Nanobody mutations against a Leptospira lumazine-binding family protein

The target is a lumazine-binding family protein from Leptospira.

Target sequence: MADLLSSTSDMDKAELQSLVAKFVKGGDEQNVEILDDVLHPDYRITFAFPGETKVTILNREVYLQMLRDKKLGGRKRDTTIEDISIRGNVAVVRAKLQSPVMRFNIFFSFINTGSGWKLISDLPFAEMIG

Starting nanobody sequence: QVKLEESGGGSVQTGGSLRLTCAASGRTSRVFVMGWFRQAPGKEREFVSGISLAWVNKGYADSVKGRFTISRDNAKNTVDLQMNSLKPEDTAIYYCAASRALFLSSSPETYNYWGQGTQVTVSS

Structure prediction before any mutation:
Amino acid sequence: MADLLSSTSDMDKAELQSLVAKFVKGGDEQNVEILDDVLHPDYRITFAFPGETKVTILNREVYLQMLRDKKLGGRKRDTTIEDISIRGNVAVVRAKLQSPVMRFNIFFSFINTGSGWKLISDLPFAEMIG
Amino acid sequence: QVKLEESGGGSVQTGGSLRLTCAASGRTSRVFVMGWFRQAPGKEREFVSGISLAWVNKGYADSVKGRFTISRDNAKNTVDLQMNSLKPEDTAIYYCAASRALFLSSSPETYNYWGQGTQVTVSS
């Protein structure tokens, strides 16, 4: 019993780690085809600045189009997974991404609706290194 | 609080060149975009050029493409605008602007911080 539960959780965590890696690779290479298997159809990214009430939300189509237009991405980022929390068919992955000029602390939210885990949202905290 | 200081304005003849510099100081860790706008007398402030500090992209207004080049010096925390082949219609006050948005935009309302401006005058 315990081994099956641990083995199932380990398989989920490996899948989630792989999806984060693909998400980062897709952005760094500005390769939207890599992201087809990663992003949920209702994916969104939300940007907020401390002390402001206004947020910016990009849906899947806008995010992918910005990558195609090279308005986002294109810098290699090193990924560190800090935590993975799973509750049934939802999960949160906390990660640090770092390029030579930027640091991102991101909460990735994943959902599994029967066809595997998909990234449904991310909430980055971004800052310039310096 | 972010402070922006422009330098390098002045007067030149048509065909001349100028280099503007914008120095950013203060809490710049969330300034991800810097750009230049200009305002001629009686006209609205218009986008000239911008650079994403986070990503690899730069933007230019159509009227300046091929003549102006924006660049960043990470070590000095400055953004420069090299203006070549200047024309009388480039005469304006040039403003440095900075944004907390991650995306480069030509819309002035997306910029959170503004410099005081530097005059560029191009004579016939």

All structures and binding outcomes here are computed predictions, and none has been checked by experiment.

1. Should the candidate carrying S29E in CDR1 and N57D in CDR2 be considered a downgrade from the starting design? Prediction: Yes, a large one. Originally, binder S29 forms a backbone hydrogen bond with target M128, and binder N57 rests against target K71. With both positions acidic, no reliable pose emerges. Repulsion from target E127 is plausible, but neither mutation is tested alone. The starting design remains the incumbent.

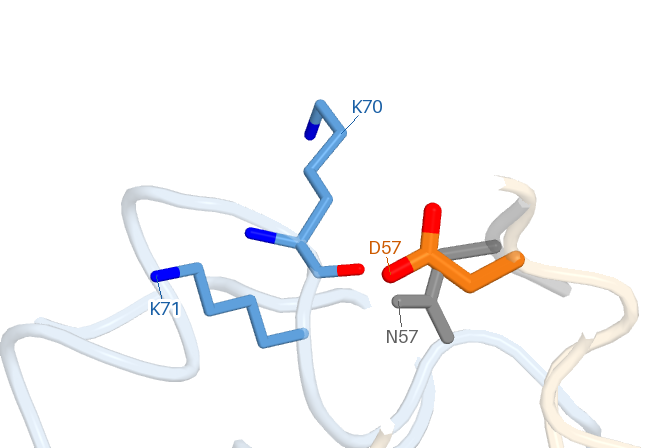
N57D is overlaid on the earlier pose near target K70 and K71, with the old side chain gray, the new one orange and target residues blue. In every panel, a dashed line is a polar contact in that particular model; only those that persist from model to model count as bonds in the text.

2. True or false: L53H in CDR2 with L102V in CDR3 changes predicted binding very little. Prediction: False; it deteriorates sharply. In the incumbent, L53 touches target M128, while L102 meets target F47 and A126. The candidate cannot be placed with confidence. A more polar histidine and a shorter valine could each weaken these hydrophobic contacts.

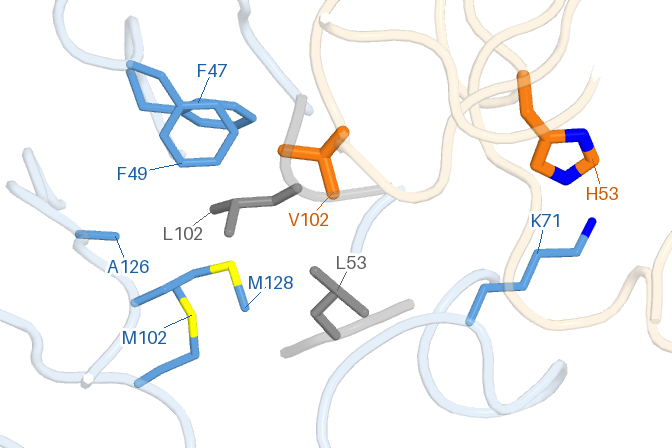
L53H and L102V are shown with target F47, F49, A126 and M128.

3. Would you keep the CDR3 mutation F103L or drop it? Prediction: Drop it; modelled binding suffers badly. Binder F103 sits among target F47, L58, M66 and L72, and with leucine the pose becomes uncertain. Leucine is also hydrophobic, so the patch probably favors the size or flat shape of the ring.

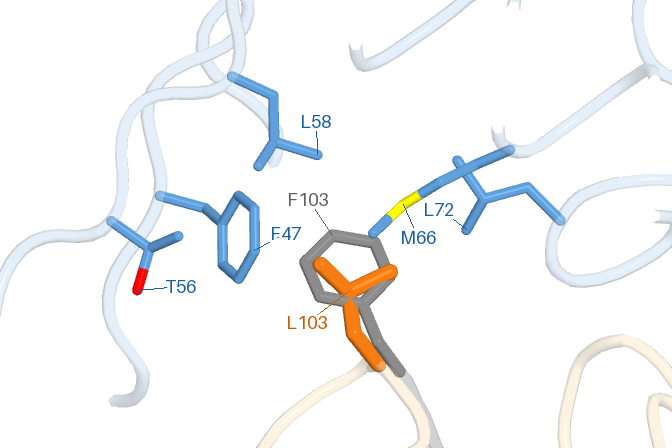
F103L is shown among target F47, T56, L58, M66 and L72.

4. If F103N were made, would you expect a stronger or weaker binder? Prediction: Much weaker. No dependable pose is found. Asparagine offers a small polar amide to the same hydrophobic patch, where it would presumably shed water without finding good hydrogen-bond partners.

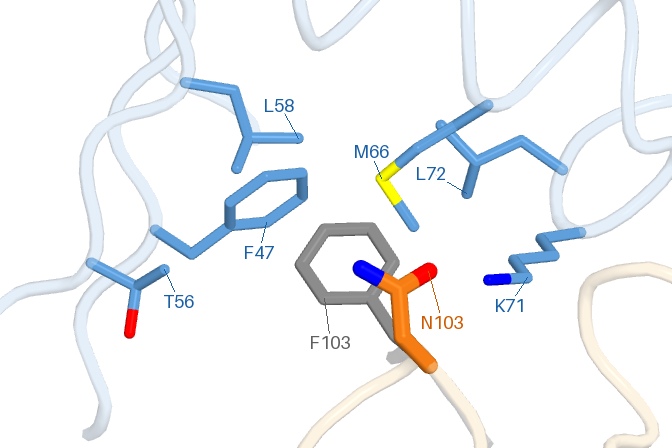
F103N is overlaid on the earlier pose beside target F47, L58, M66 and L72.

5. Tighter or looser predicted binding after V31R in CDR1 and L102Q in CDR3? Prediction: Far looser. The incumbent's V31 only grazes target M128, while its L102 lies against target F47 and A126. The candidate has no convincing placement. Either the bulky new charge or the loss of a hydrophobic leucine could be responsible.

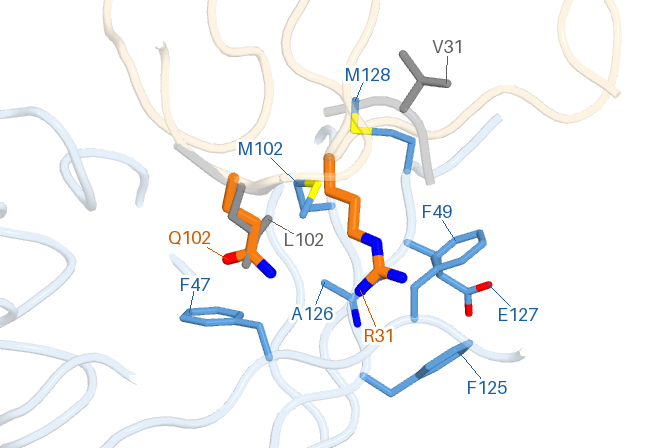
V31R and L102Q are overlaid on the earlier pose near target F47, A126 and M128.

6. Is the candidate with L102M and F103V a step down from the incumbent? Prediction: Yes, a steep one. Both original CDR3 residues contact target F47, and replacing them leaves the pose unresolved. Losing the F103 ring may be enough to explain this, as in candidates 3 and 4, so the methionine's effect is unknown.

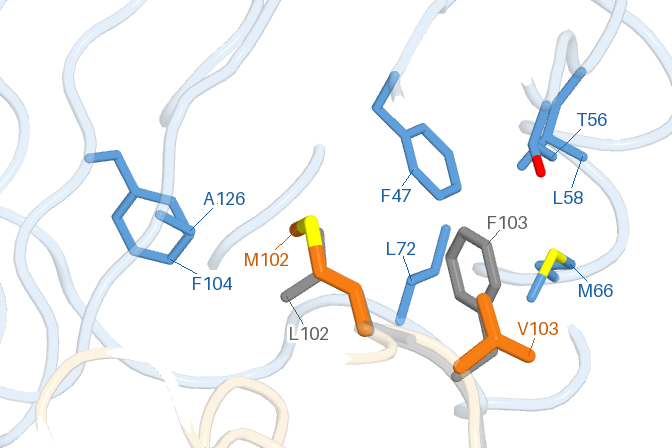
L102M and F103V are shown with target F47, L58, M66, L72 and A126.

7. True or false: compared with the incumbent, S29R makes little difference to predicted binding. Prediction: False; it improves. Arginine keeps the backbone hydrogen bond to target M128 and adds a salt bridge to target E127, a likely source of the gain. Elsewhere, binder W55 picks up target R75, and binder F103 picks up target T56. Target K71 loses its packing with binder N57 but gains a backbone hydrogen bond with binder L104. This candidate becomes the incumbent.

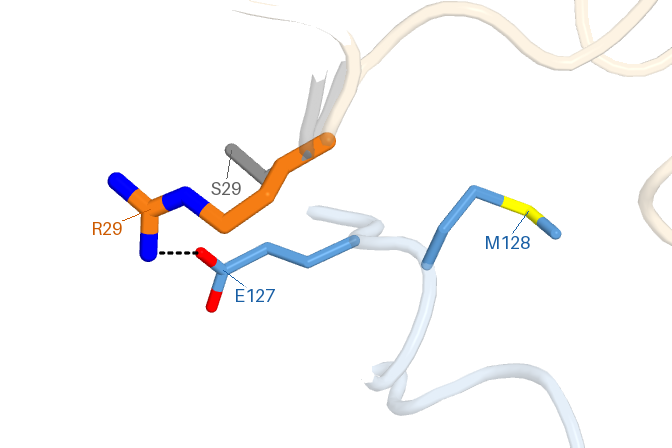
S29R is shown beside target E127 and M128.

8. Would you keep or drop R30F in CDR1? Prediction: Keep it; modelled binding improves. Binder R30 lies against target P50 and F125, whereas phenylalanine meets target F125 and E127. An aromatic ring probably suits the surface around F125 better than a flexible, charged chain. Binder F32 also gains contact with target F49, and binder R100 with target E52. R30F joins S29R in the incumbent.

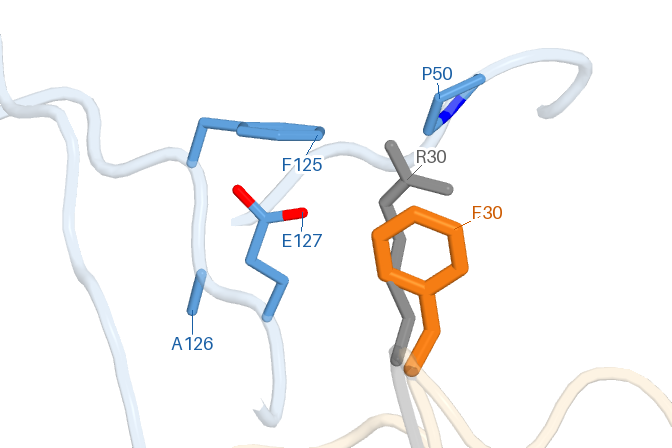
R30F is shown with target P50, F125, A126 and E127.

9. With N57Y in CDR2 and A101S in CDR3, would you expect a stronger or weaker binder? Prediction: Neither; it is comparable to before. Tyrosine touches target K70 and K71 but gives up asparagine's hydrogen bond to the K70 backbone. Serine brushes target F49 and E52, where alanine has no lasting contact. Meanwhile, binder L104 lets go of target K71, and binder W55 stops packing against target R75. Gains and losses seem to cancel, and the incumbent stays.

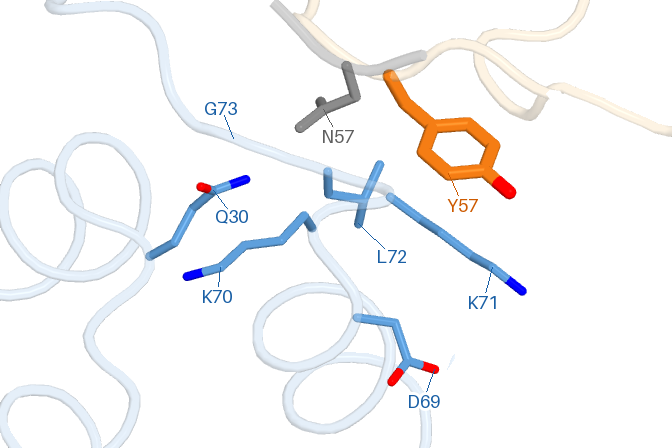
N57Y is shown near target K70, K71, L72 and G73.

10. Is binding expected to be tighter or looser after F30S? Prediction: Looser. The binder's ring rests on target F125 and E127, while serine makes no persistent contact. It is probably too short to reach this surface, which supports the idea that the ring itself contributes.

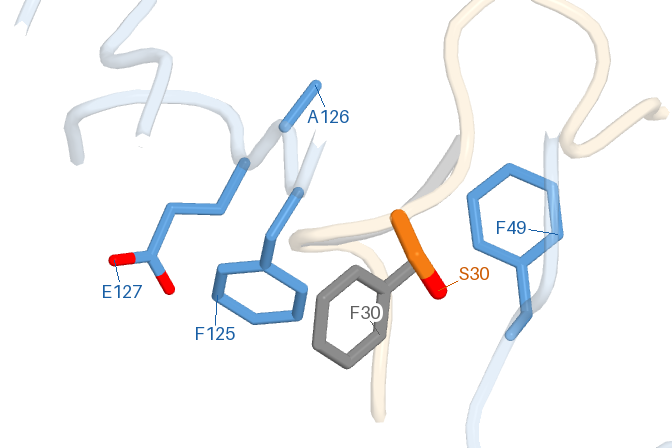
F30S is shown with target F49, F125, A126 and E127.

11. Should F32E in CDR1 count as a downgrade from the incumbent? Prediction: Yes, a severe one. Binder F32 nestles among target F49, M102, A126, E127 and M128, and the glutamate candidate yields no trustworthy pose. A negative charge in largely nonpolar surroundings, next to an acidic residue, is likely to be costly on top of losing the ring.

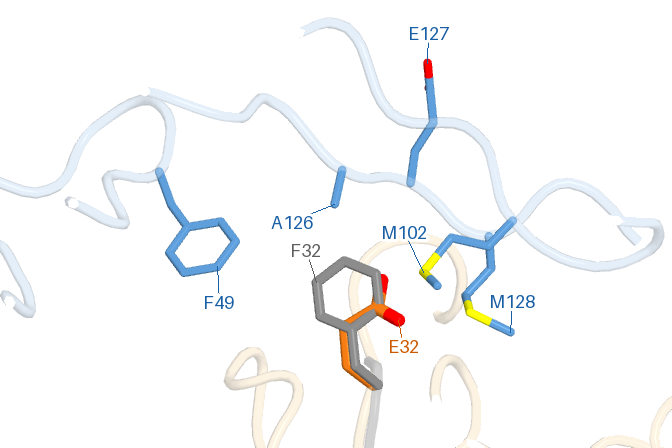
F32E is overlaid on the earlier pose among target F49, M102, A126, E127 and M128.

12. True or false: F30Y in CDR1 with V56P in CDR2 leaves predicted binding much as it is. Prediction: False; it improves. Tyrosine retains target F125 and E127 and also reaches F49 and P50. Proline keeps valine's contact with target R75 and adds G74, perhaps while stiffening the binder's loop. Binder L102 loses touch with target F104 and A126. Neither mutation can be credited alone, and both pass into the incumbent.

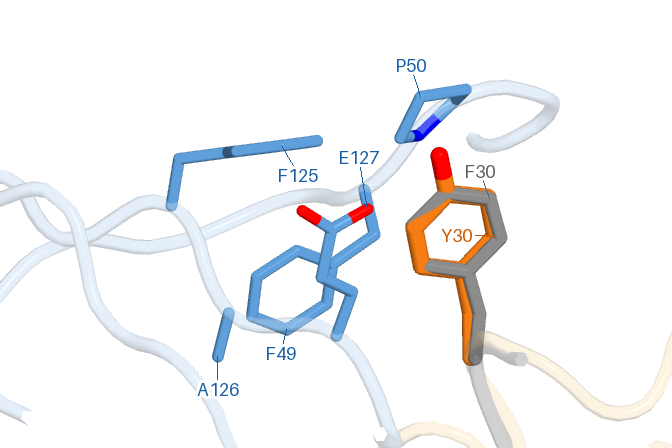
F30Y is shown with target F49, P50, F125 and E127.

13. Would you keep the F103A candidate or drop it? Prediction: Drop it; modelled binding suffers. Alanine touches target M66, K71 and L72 but lacks the ring's contacts with target F47, T56 and L58, probably leaving the patch underfilled. Binder Y30 also loses target F49, and binder L102 loses target F47. The decline is milder than for earlier F103 mutations, but the incumbent differs, so alanine is not necessarily the better substitute.

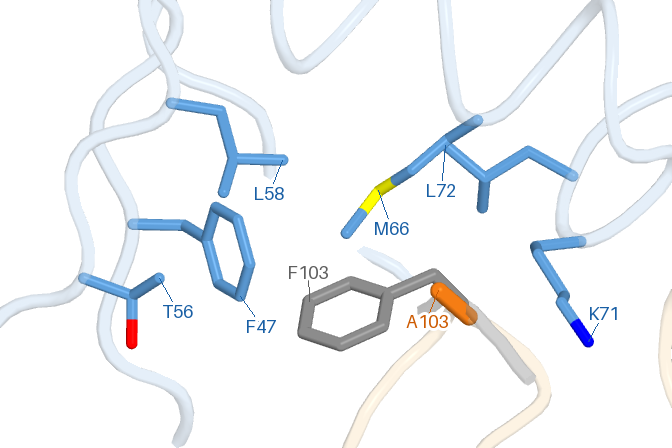
F103A is shown among target F47, T56, L58, M66, K71 and L72.

14. If Y30P were made, would the predicted binding be stronger or weaker? Prediction: Weaker. Tyrosine spans target F49, P50, F125 and E127, and proline holds none of them steadily. The neighboring binder R29 stops packing against target E127 and sits near the like-charged target R103. New contacts from binder R100 and L102 apparently do not compensate.

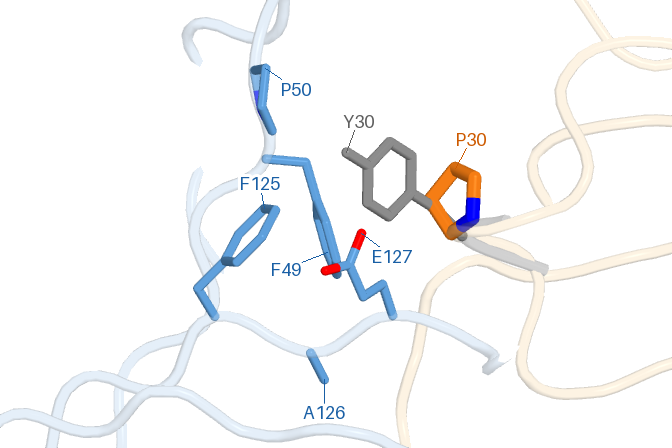
Y30P is shown beside target F49, P50, F125 and E127.

15. Tighter or looser modelled binding after P56K and L102F? Prediction: Looser. Lysine loses proline's contact with target G74 and brings a positive charge close to target R75. Phenylalanine keeps leucine's partners, target F47 and F49, and adds target I45 and F104, while binder Y30 loses F49. Charge repulsion or crowding by the larger ring could outweigh the extra packing, but the two mutations are not separated.

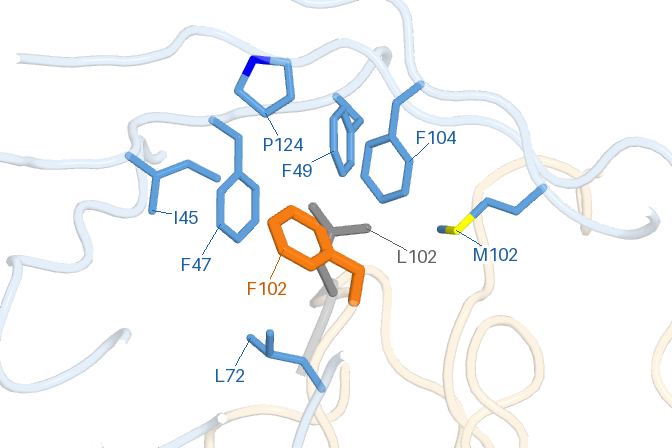
L102F is shown with target I45, F47, F49 and F104.

16. Should Y30I in CDR1 with L104V in CDR3 be considered a downgrade? Prediction: Yes, a large one. Neither new residue keeps a stable contact. Tyrosine's packing across target F49, P50, F125 and E127 disappears, as do leucine's packing and backbone hydrogen bond with target K71. Binder R29 again lies near target R103, and binder N57 loses its hydrogen bond to target G73. Both replacements branch close to the backbone and may distort their loops, though their separate effects are unknown.

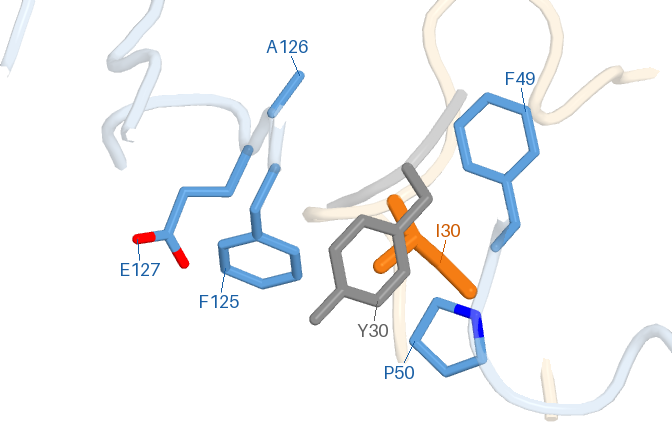
Y30I is shown near target F49, P50, F125 and E127.

The best design overall is candidate 12, which differs from the start by S29R, R30Y and V56P. Its interface is modelled with confidence, and it is predicted to bind far better than the starting nanobody.

Final sequence: QVKLEESGGGSVQTGGSLRLTCAASGRTRYVFVMGWFRQAPGKEREFVSGISLAWPNKGYADSVKGRFTISRDNAKNTVDLQMNSLKPEDTAIYYCAASRALFLSSSPETYNYWGQGTQVTVSS

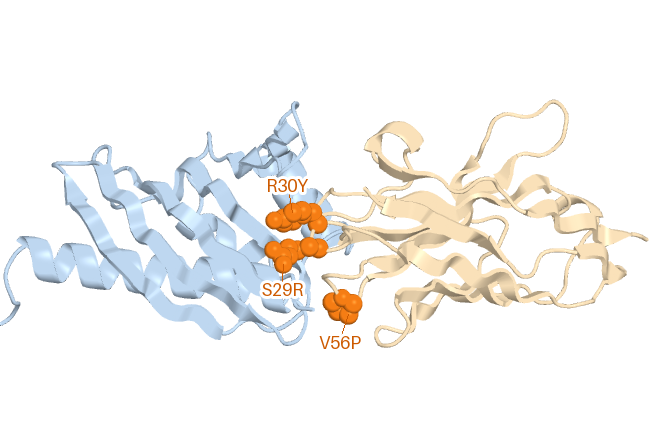
The whole final complex shows the target in pale blue and the binder in pale orange, with the S29R, R30Y and V56P side chains as orange spheres.

What does this target want from a binder? The predictions favor aromatic side chains at three binder positions: F103 in the hydrophobic patch of target F47, L58, M66 and L72; F32 beside target F49, M102 and M128; and tyrosine or phenylalanine at position 30, over target F125 and E127. They also favor arginine at binder position 29, paired with target E127.

The best model supports these with binder P56 against target G74 and R75, binder L102 against target F47 and F49, and binder L104 bonded to the backbone of target K71, although these positions are only tested in paired mutations. Binder W55 packs broadly and binder R100 forms a salt bridge with target E52, but neither is varied.

The predictions argue against shrinking binder F103, making F32 acidic, or putting serine or proline at position 30. More tentatively, they discourage placing like charges near target E127 or R75, and giving up hydrogen bonds to the target backbone from K70 to G73.